# A minibinder for a DUF1330 domain-containing protein

A tryptophan in a loop, with its broad aromatic ring, is the most distinctive residue of this site on a DUF1330 domain-containing protein from Alphaproteobacteria. Nearby lie several strands and a helix bearing a tyrosine and two arginines.

Target sequence: MPVYVFGKLIVGHWDWYREYRSTTEPLVAQHGGRYLIKGGPSEKLEGDEPVGHAQVLIEFPDREAALNWYRDPAYARMIALRKKSGVITELTMIEGIPPAD

Starting binder, 94 residues: NNERVRTLSETVTVGGRTFYIYVKVVGNDVHVRIRNLNSGTISYISFHVSDLLDYKSLKGLFFFYHGADPDETDDEIEEVIKEMIRVVKKLLGL

Modelled complex:
């Protein structure tokens, strides 16, 4: 059953991202994940929260794969990099709708 | 004056690739659309005018939003960033 990790990042400066990307994107793939959204065009349809912040959506094959990715020591270093840079991060793991029938 | 929309577009060549850079400024918000005319990849980038003072941050932002062409080098991507900044500054009279 697929699991989705939705990320909303509020970024003050992006000088950390090149290093973060170089480790994190391969690591997602190594754990069977794939990006469905990474900073694509967005348009606010309703609500007061700013739209221009970075959003990501990552699909994993199951809950175990997503958690193994999140707890990977290589990703732990990238979490530390993000936090040291002052990025405000919300990552939410969301269960997919089971296949019909 | 206040919320006037200003726009400018330019075509530039980097690393044998042609990029169409479209900039729209609304107040202090800068919106950029960059199309790689060779691959069709489009990058959408938005930032505050004050971010022009922080090149390292703009570089990271660009790497986040830029649609990757696997044949582009990091040096070529940085040159596209410089061209984007030039067009934005030209539009703003900076």
């Amino acid at each position: 059953m697929p699991v989705y990790v939705f990320g909303k990042l509020i970024v003050g400066h992006w000088d950390w991202y090149r290093e973060y990307r170089s480790t994190t994107e391969p690591l997602v793939a190594q754990h069977g994940g794939r990006y469905l959204i990474k900073g694509g065009p967005s348009e606010k349809l309703e609500g007061d929260e700013p739209v221009g912040h970075a959003q990501v959506l990552i699909e994993f094959p199951d809950r175990e794969a997503a958690l193994n990715w999140y707890r990977d020591p290589a990703y732990a270093r990238m979490i530390a990099l993000r936090k040291k840079s002052g990025v405000i991060t919300e990552l939410t793991m969301i269960e997919g709708i089971p296949p019909a029938d | 004056n206040n919320e006037r929309v200003r726009t400018l577009s330019e075509t530039v060549t980097v690393g044998g690739r042609t990029f169409y850079i479209y900039v729209k400024v609304v107040g202090n918000d800068v919106h950029v659309r960059i199309r790689n005319l060779n691959s069709g990849t489009i990058s959408y980038i938005s930032f505050h005018v004050s971010d022009l003072l922080d090149y390292k941050s703009l570089k990271g932002l660009f790497f986040f939003y830029h649609g990757a062409d696997p044949d582009e080098t990091d040096d070529e991507i940085e040159e596209v960033i410089k061209e984007m900044i030039r067009v934005v500054k030209k539009l703003l009279g900076l």

All structures and outcomes here are computed predictions about the interface, and none rests on an experiment. Each variant makes one replacement in the working design, the best binder so far, and is compared with it.

## The second helix and the following loop

Q: What comes of changing phenylalanine 63 to methionine, in the binder's second helix? The starting design cannot be placed reliably on the target, so its contacts are unknown.

A: The variant is inferior by the score, and Phe63 stays. Its placement is also uncertain, leaving no contacts to explain the result.

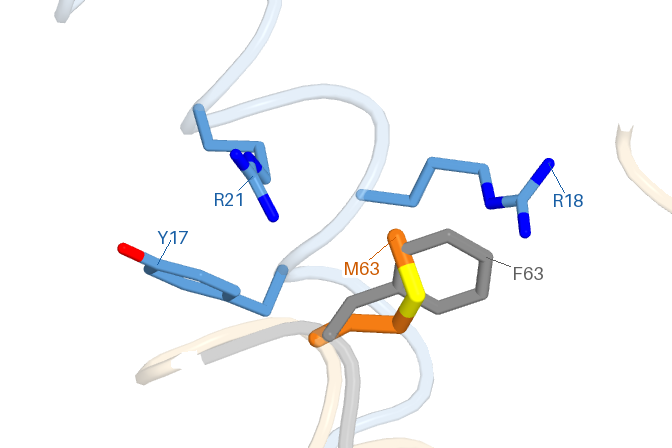
Phenylalanine 63 to methionine, with the old side chain gray, the new one orange, and target Tyr17, Arg18 and Arg21 blue. Here and below, any dashes link polar atoms that lie close in one sampled model; a bond that most other predictions lack is treated as absent in the text.

Q: How does glycine 60 to leucine fare, in the same helix and also without known contacts?

A: It is expected to hurt, so Gly60 remains. The binder still has no dependable position, and the cause is unclear.

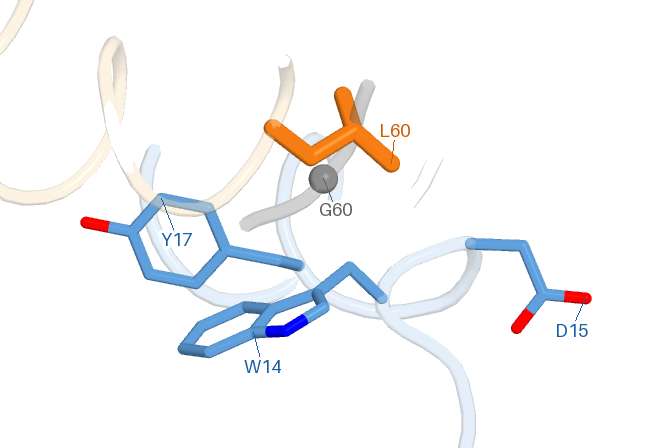
Glycine 60 to leucine, with target Trp14, Asp15 and Tyr17.

Q: What about glycine 67 to glutamine, in the loop after that helix, where the glycine's contacts are likewise unknown?

A: This variant is far superior by the score and becomes the working design. The binder now has a defined position, with Gln67 hydrogen bonding to the backbone of target Lys38. Glutamine's amide probably supplies an anchor that glycine, lacking a side chain, cannot.

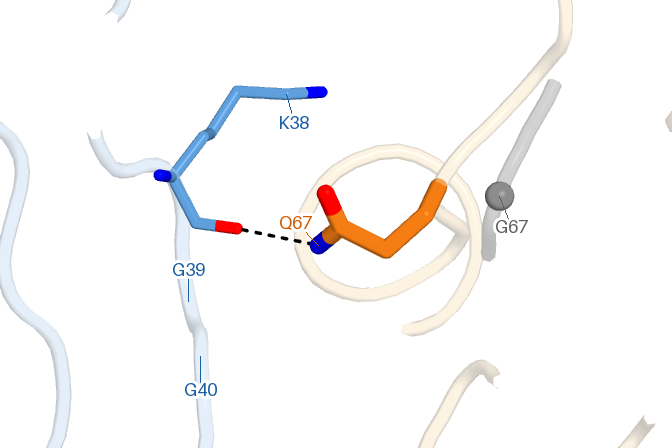
Glycine 67 to glutamine, with target Lys38, Gly39 and Gly40.

Q: Binder Leu61, in the second helix, rests against target Trp14. What follows from leucine 61 to lysine?

A: The replacement is expected to help and is carried forward. Lys61 also lies against Trp14. Its long carbon chain may preserve the nonpolar contact while its positive tip interacts favorably with the electron-rich ring.

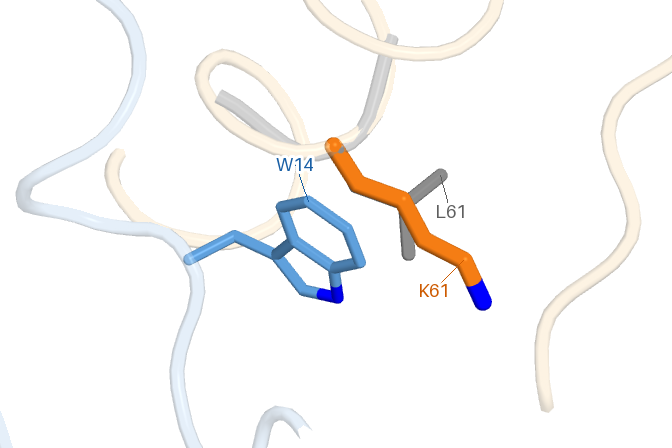
Leucine 61 to lysine, beside target Trp14.

Q: Binder Phe63 touches target Tyr17, Arg18 and Arg21, and its backbone hydrogen bonds to Lys38. What does phenylalanine 63 to leucine do?

A: The score is about level, and Phe63 stays. Leu63 keeps all these contacts, while binder Ser57 gains packing against target Trp14. An aromatic ring appears unnecessary here.

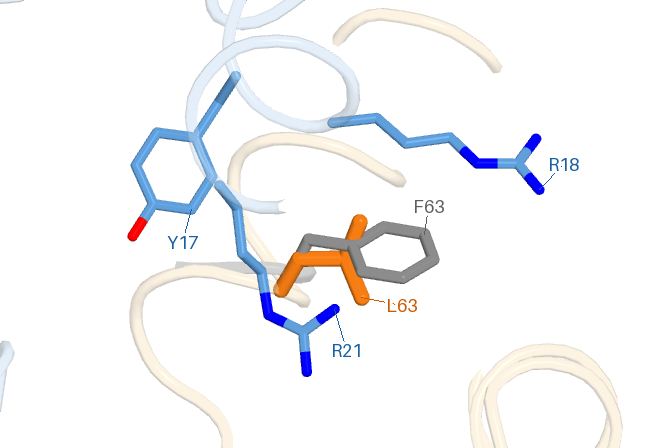
Phenylalanine 63 to leucine, with target Tyr17, Arg18 and Arg21.

Q: Early in the helix, binder Ser57 touches target His13 and hydrogen bonds to the Trp14 backbone. How does serine 57 to threonine compare?

A: It is inferior by the score and is set aside. Thr57 leans on Trp14 but loses the hydrogen bond and the His13 contact. Its extra methyl group may turn the hydroxyl away from the backbone.

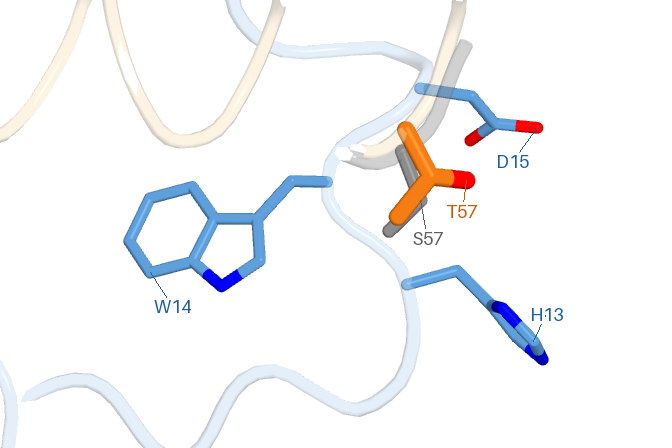
Serine 57 to threonine, with target His13, Trp14 and Asp15.

Q: Binder Ala68, in the loop, has no lasting contact with the target. What happens with alanine 68 to tryptophan?

A: This is expected to hurt greatly, so Ala68 remains. Trp68 reaches target Arg21, but binder Gln67 loses its bond to the Lys38 backbone. Accommodating the large ring probably shifts the loop, trading a valuable contact for a lesser one.

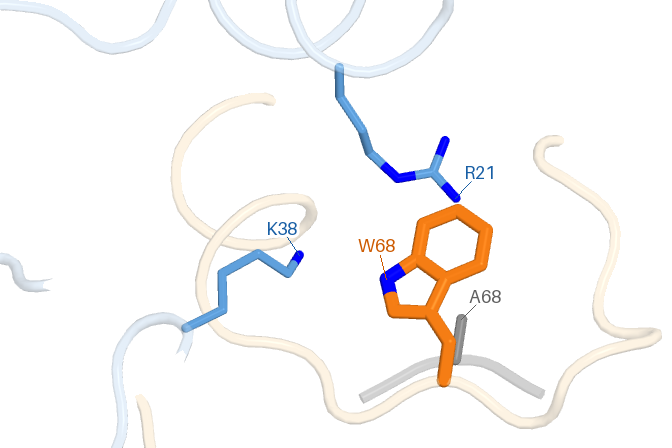
Alanine 68 to tryptophan, with target Arg21 and Lys38.

## Aromatic side chains facing the target's strands and loops

Q: Binder Tyr65, in the second helix, lies against target Trp14 and Gly39. What is the effect of tyrosine 65 to serine?

A: The variant is far inferior by the score and is dropped. Ser65 only grazes target Lys38 and Gly39. Serine retains a hydroxyl but seems too short to fill the ring's space beside Trp14.

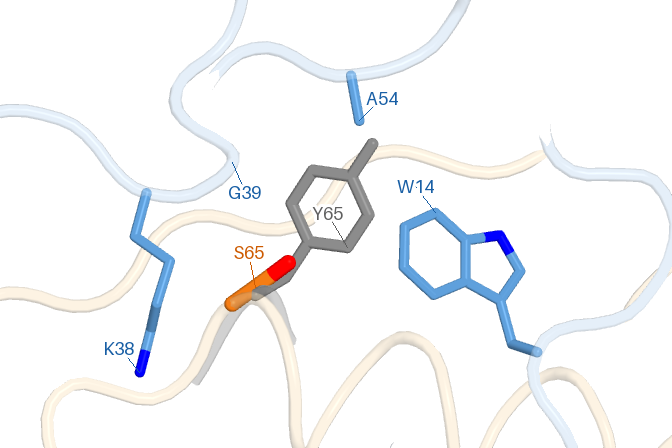
Tyrosine 65 to serine, with target Trp14, Lys38, Gly39 and Ala54.

Q: Tyr44, on the binder's fourth strand, meets target Pro41. What about tyrosine 44 to phenylalanine?

A: Little change is predicted, and Tyr44 is retained. Phe44 meets Pro41 too, suggesting that the ring makes the contact and the hydroxyl adds little.

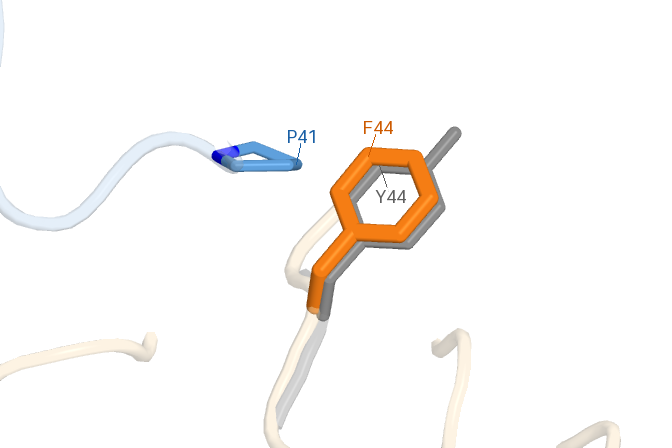
Tyrosine 44 to phenylalanine, beside target Pro41.

Q: Phe64, in the binder's second helix, sits among target Trp14, Tyr17, Lys38, Gly39, Ala54 and Val56, its backbone hydrogen bonded to Lys38. How does phenylalanine 64 to isoleucine fare?

A: It is expected to hurt badly, and Phe64 stays. The binder can no longer be placed with confidence. Isoleucine is hydrophobic too, so this pocket probably needs the size and flat shape of the ring.

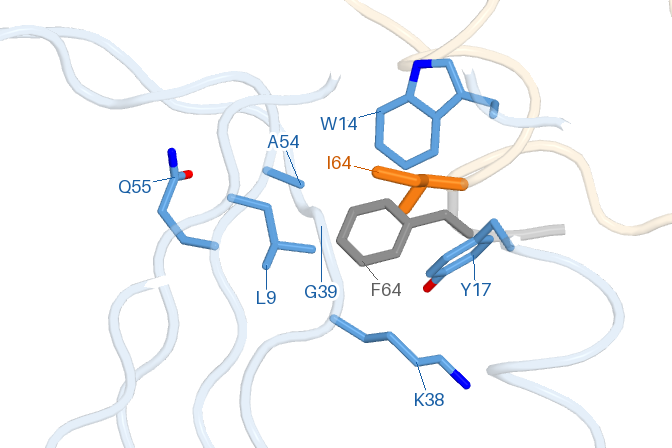
Phenylalanine 64 to isoleucine, with target Leu9, Trp14, Tyr17, Lys38, Gly39, Ala54 and Gln55.

## The target's tryptophan loop and adjoining helix

Q: With binder Lys61 lying against target Trp14, what comes of lysine 61 to aspartate?

A: By the score it is far inferior, so Lys61 remains. Asp61 still touches Trp14, and binder Phe64 gains contact with target Leu9. A short, negative side chain is probably a poor partner for the tryptophan ring.

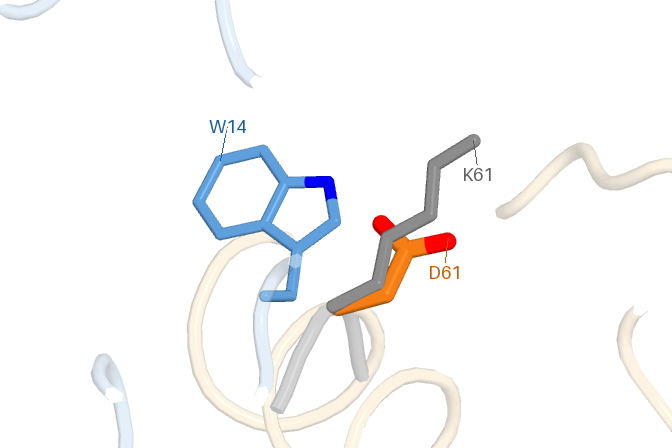
Lysine 61 to aspartate, beside target Trp14.

Q: And lysine 61 to threonine, at the same contact with target Trp14?

A: This too is expected to hurt greatly and is not kept. Thr61 touches Trp14, while binder Asp54 loses its hydrogen bond to target His13. Threonine is neutral, which suggests that losing lysine's reach or positive charge is costly even when no negative charge is added.

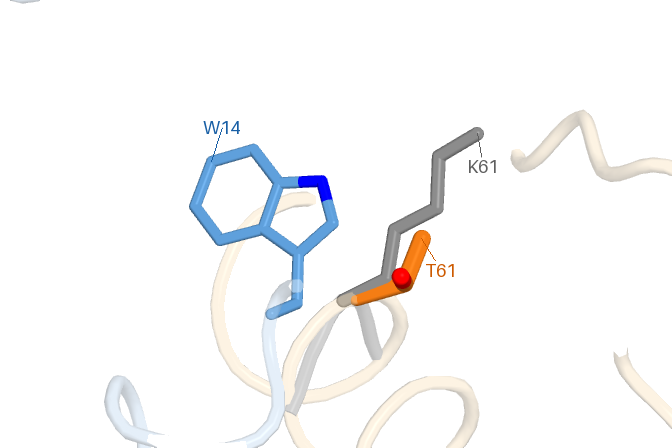
Lysine 61 to threonine, beside target Trp14.

Q: Binder Lys59, in the second helix, only brushes target Arg18. What does lysine 59 to leucine do?

A: The variant is superior by the score and becomes the working design. Leu59 settles against Arg18. It may cover the arginine's carbon chain while also removing repulsion between positive charges.

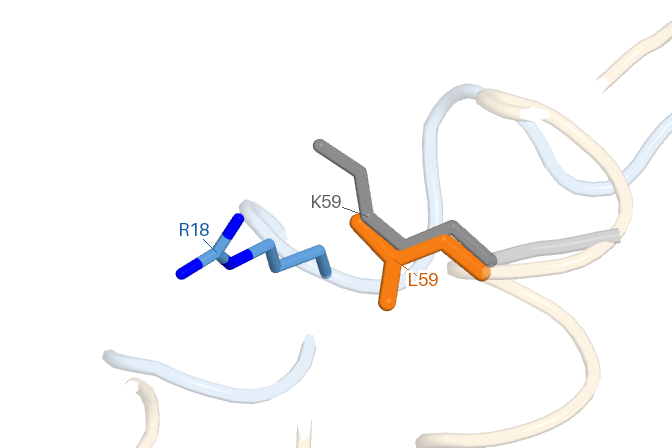
Lysine 59 to leucine, beside target Arg18.

Q: Binder Ser57 contacts target His13 and bonds to the Trp14 backbone. How does serine 57 to asparagine compare?

A: The two are about even, and Ser57 stays. Asn57 keeps both interactions, which may be why it is tolerated where threonine is not. Binder Asp54 gains packing against His13, while binder Lys56 and Leu59 lose touch with target Asp15 and Arg18, respectively. Leu59's advantage may therefore involve more than packing.

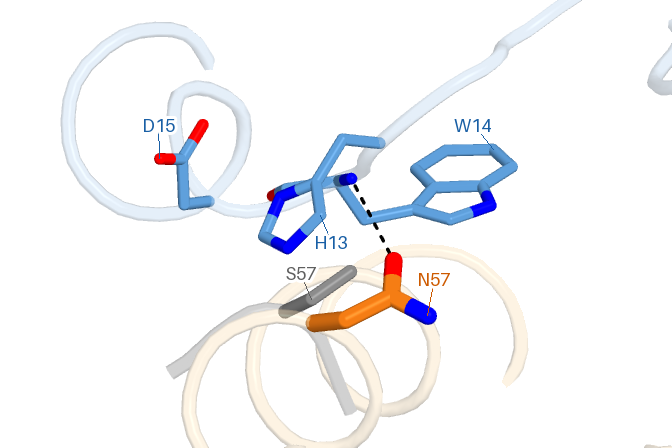
Serine 57 to asparagine, with target His13, Trp14 and Asp15.

Q: Binder Phe64 occupies the pocket between target Trp14, Tyr17 and the strands. What follows from phenylalanine 64 to threonine?

A: The variant is far inferior by the score and is discarded. As with isoleucine, no reliable binding position emerges. Smaller and more polar, threonine presumably leaves the pocket unfilled.

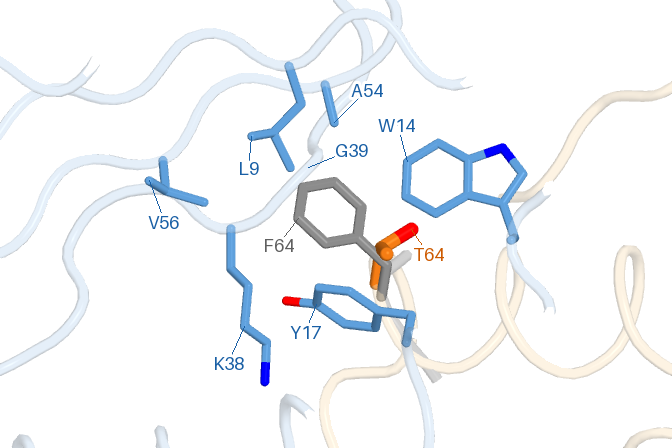
Phenylalanine 64 to threonine, with target Leu9, Trp14, Tyr17, Lys38, Gly39, Ala54 and Val56.

Q: Asp75, in the binder's third helix, makes no persistent target contact. What about aspartate 75 to tryptophan?

A: The score is essentially unchanged, and Asp75 remains. Trp75 finds no steady partner on the target either, which probably explains why so different a side chain matters so little.

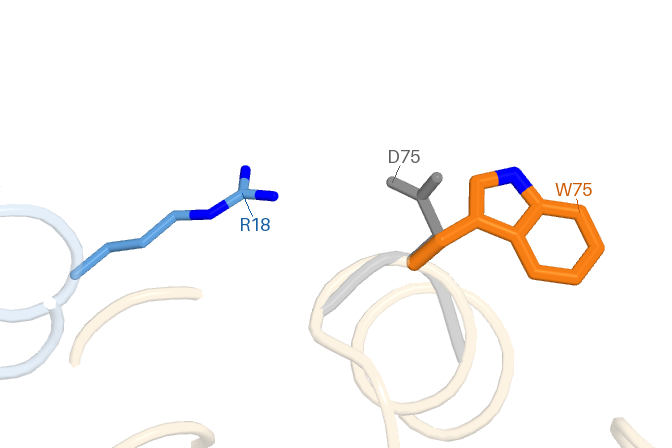
Aspartate 75 to tryptophan, with target Arg18.

Q: Where binder Lys61 meets target Trp14, how does lysine 61 to tyrosine fare?

A: It is expected to hurt, and Lys61 is retained. Tyr61 rests on Trp14, but the backbone of binder Phe64 loses its hydrogen bond to target Lys38. The ring lacks lysine's charge, and its bulk may nudge the helix.

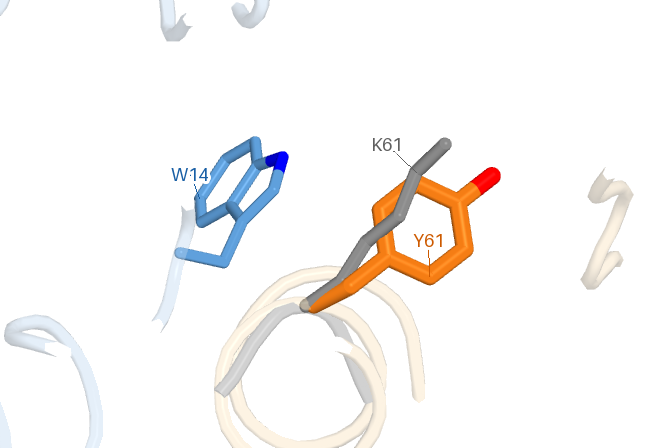
Lysine 61 to tyrosine, beside target Trp14.

Q: Binder Asp54, in the loop before the second helix, hydrogen bonds to target His13. What happens with aspartate 54 to serine?

A: The predicted effect is neutral, and Asp54 stays. Ser54 has no lasting target contact, so the bond appears dispensable. Its loss is thus unlikely to explain the Thr61 result.

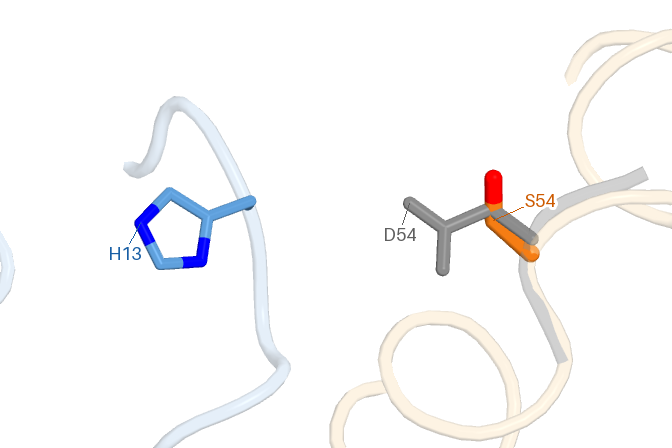
Aspartate 54 to serine, with target His13.

Q: Binder Lys56, in the second helix, touches target Asp15. What does lysine 56 to tyrosine do?

A: It scores about the same, and Lys56 remains. Tyr56 only skims target Trp14 and Asp15, suggesting that close contact here contributes little.

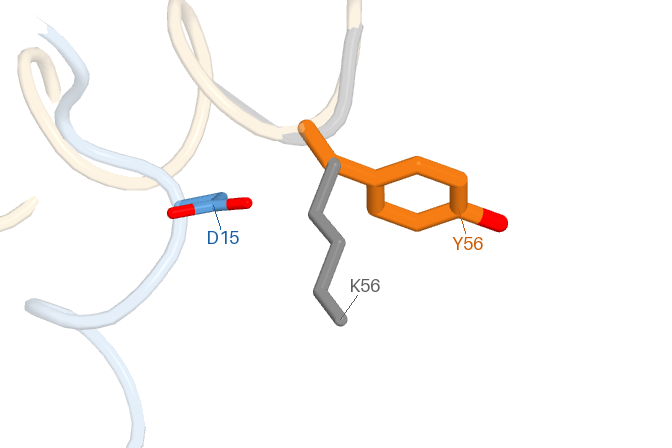
Lysine 56 to tyrosine, with target Asp15.

## The whole interface

The best design carries glycine 67 to glutamine, leucine 61 to lysine and lysine 59 to leucine. It is far superior to the start by the score, and its interface is predicted with confidence.

Final sequence: NNERVRTLSETVTVGGRTFYIYVKVVGNDVHVRIRNLNSGTISYISFHVSDLLDYKSLLGKFFFYHQADPDETDDEIEEVIKEMIRVVKKLLGL

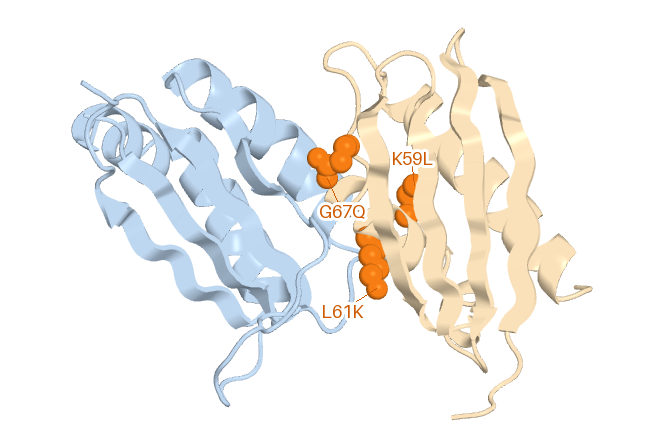
The final complex, with the target pale blue, the binder pale orange and side chains that differ from the start as orange spheres.

The predictions favor a binder whose second helix fits closely around target Trp14. They call for phenylalanine at binder position 64 to fill the pocket, and long, positive lysine at 61 beside the tryptophan. Tyrosine is favored at 65, where it touches Trp14 and hydrogen bonds to the backbone of target His53.

Other bonds to the target backbone appear valuable, from glutamine at 67 and serine or asparagine at 57. Facing the target's helix, leucine is favored over lysine at 59, and either phenylalanine or leucine serves at 63. Binder Asp74 and Glu78 form modelled salt bridges with target Arg21 and Arg18, respectively, though no variant tests them. Binder positions 44, 54, 56 and 75 tolerate the replacements tried.

The predictions weigh most heavily against smaller side chains at 64 or 65, short polar or acidic ones at 61, and tryptophan at 68. To a lesser degree they disfavor threonine at 57, tyrosine at 61 and, in the starting design, leucine at 60 and methionine at 63.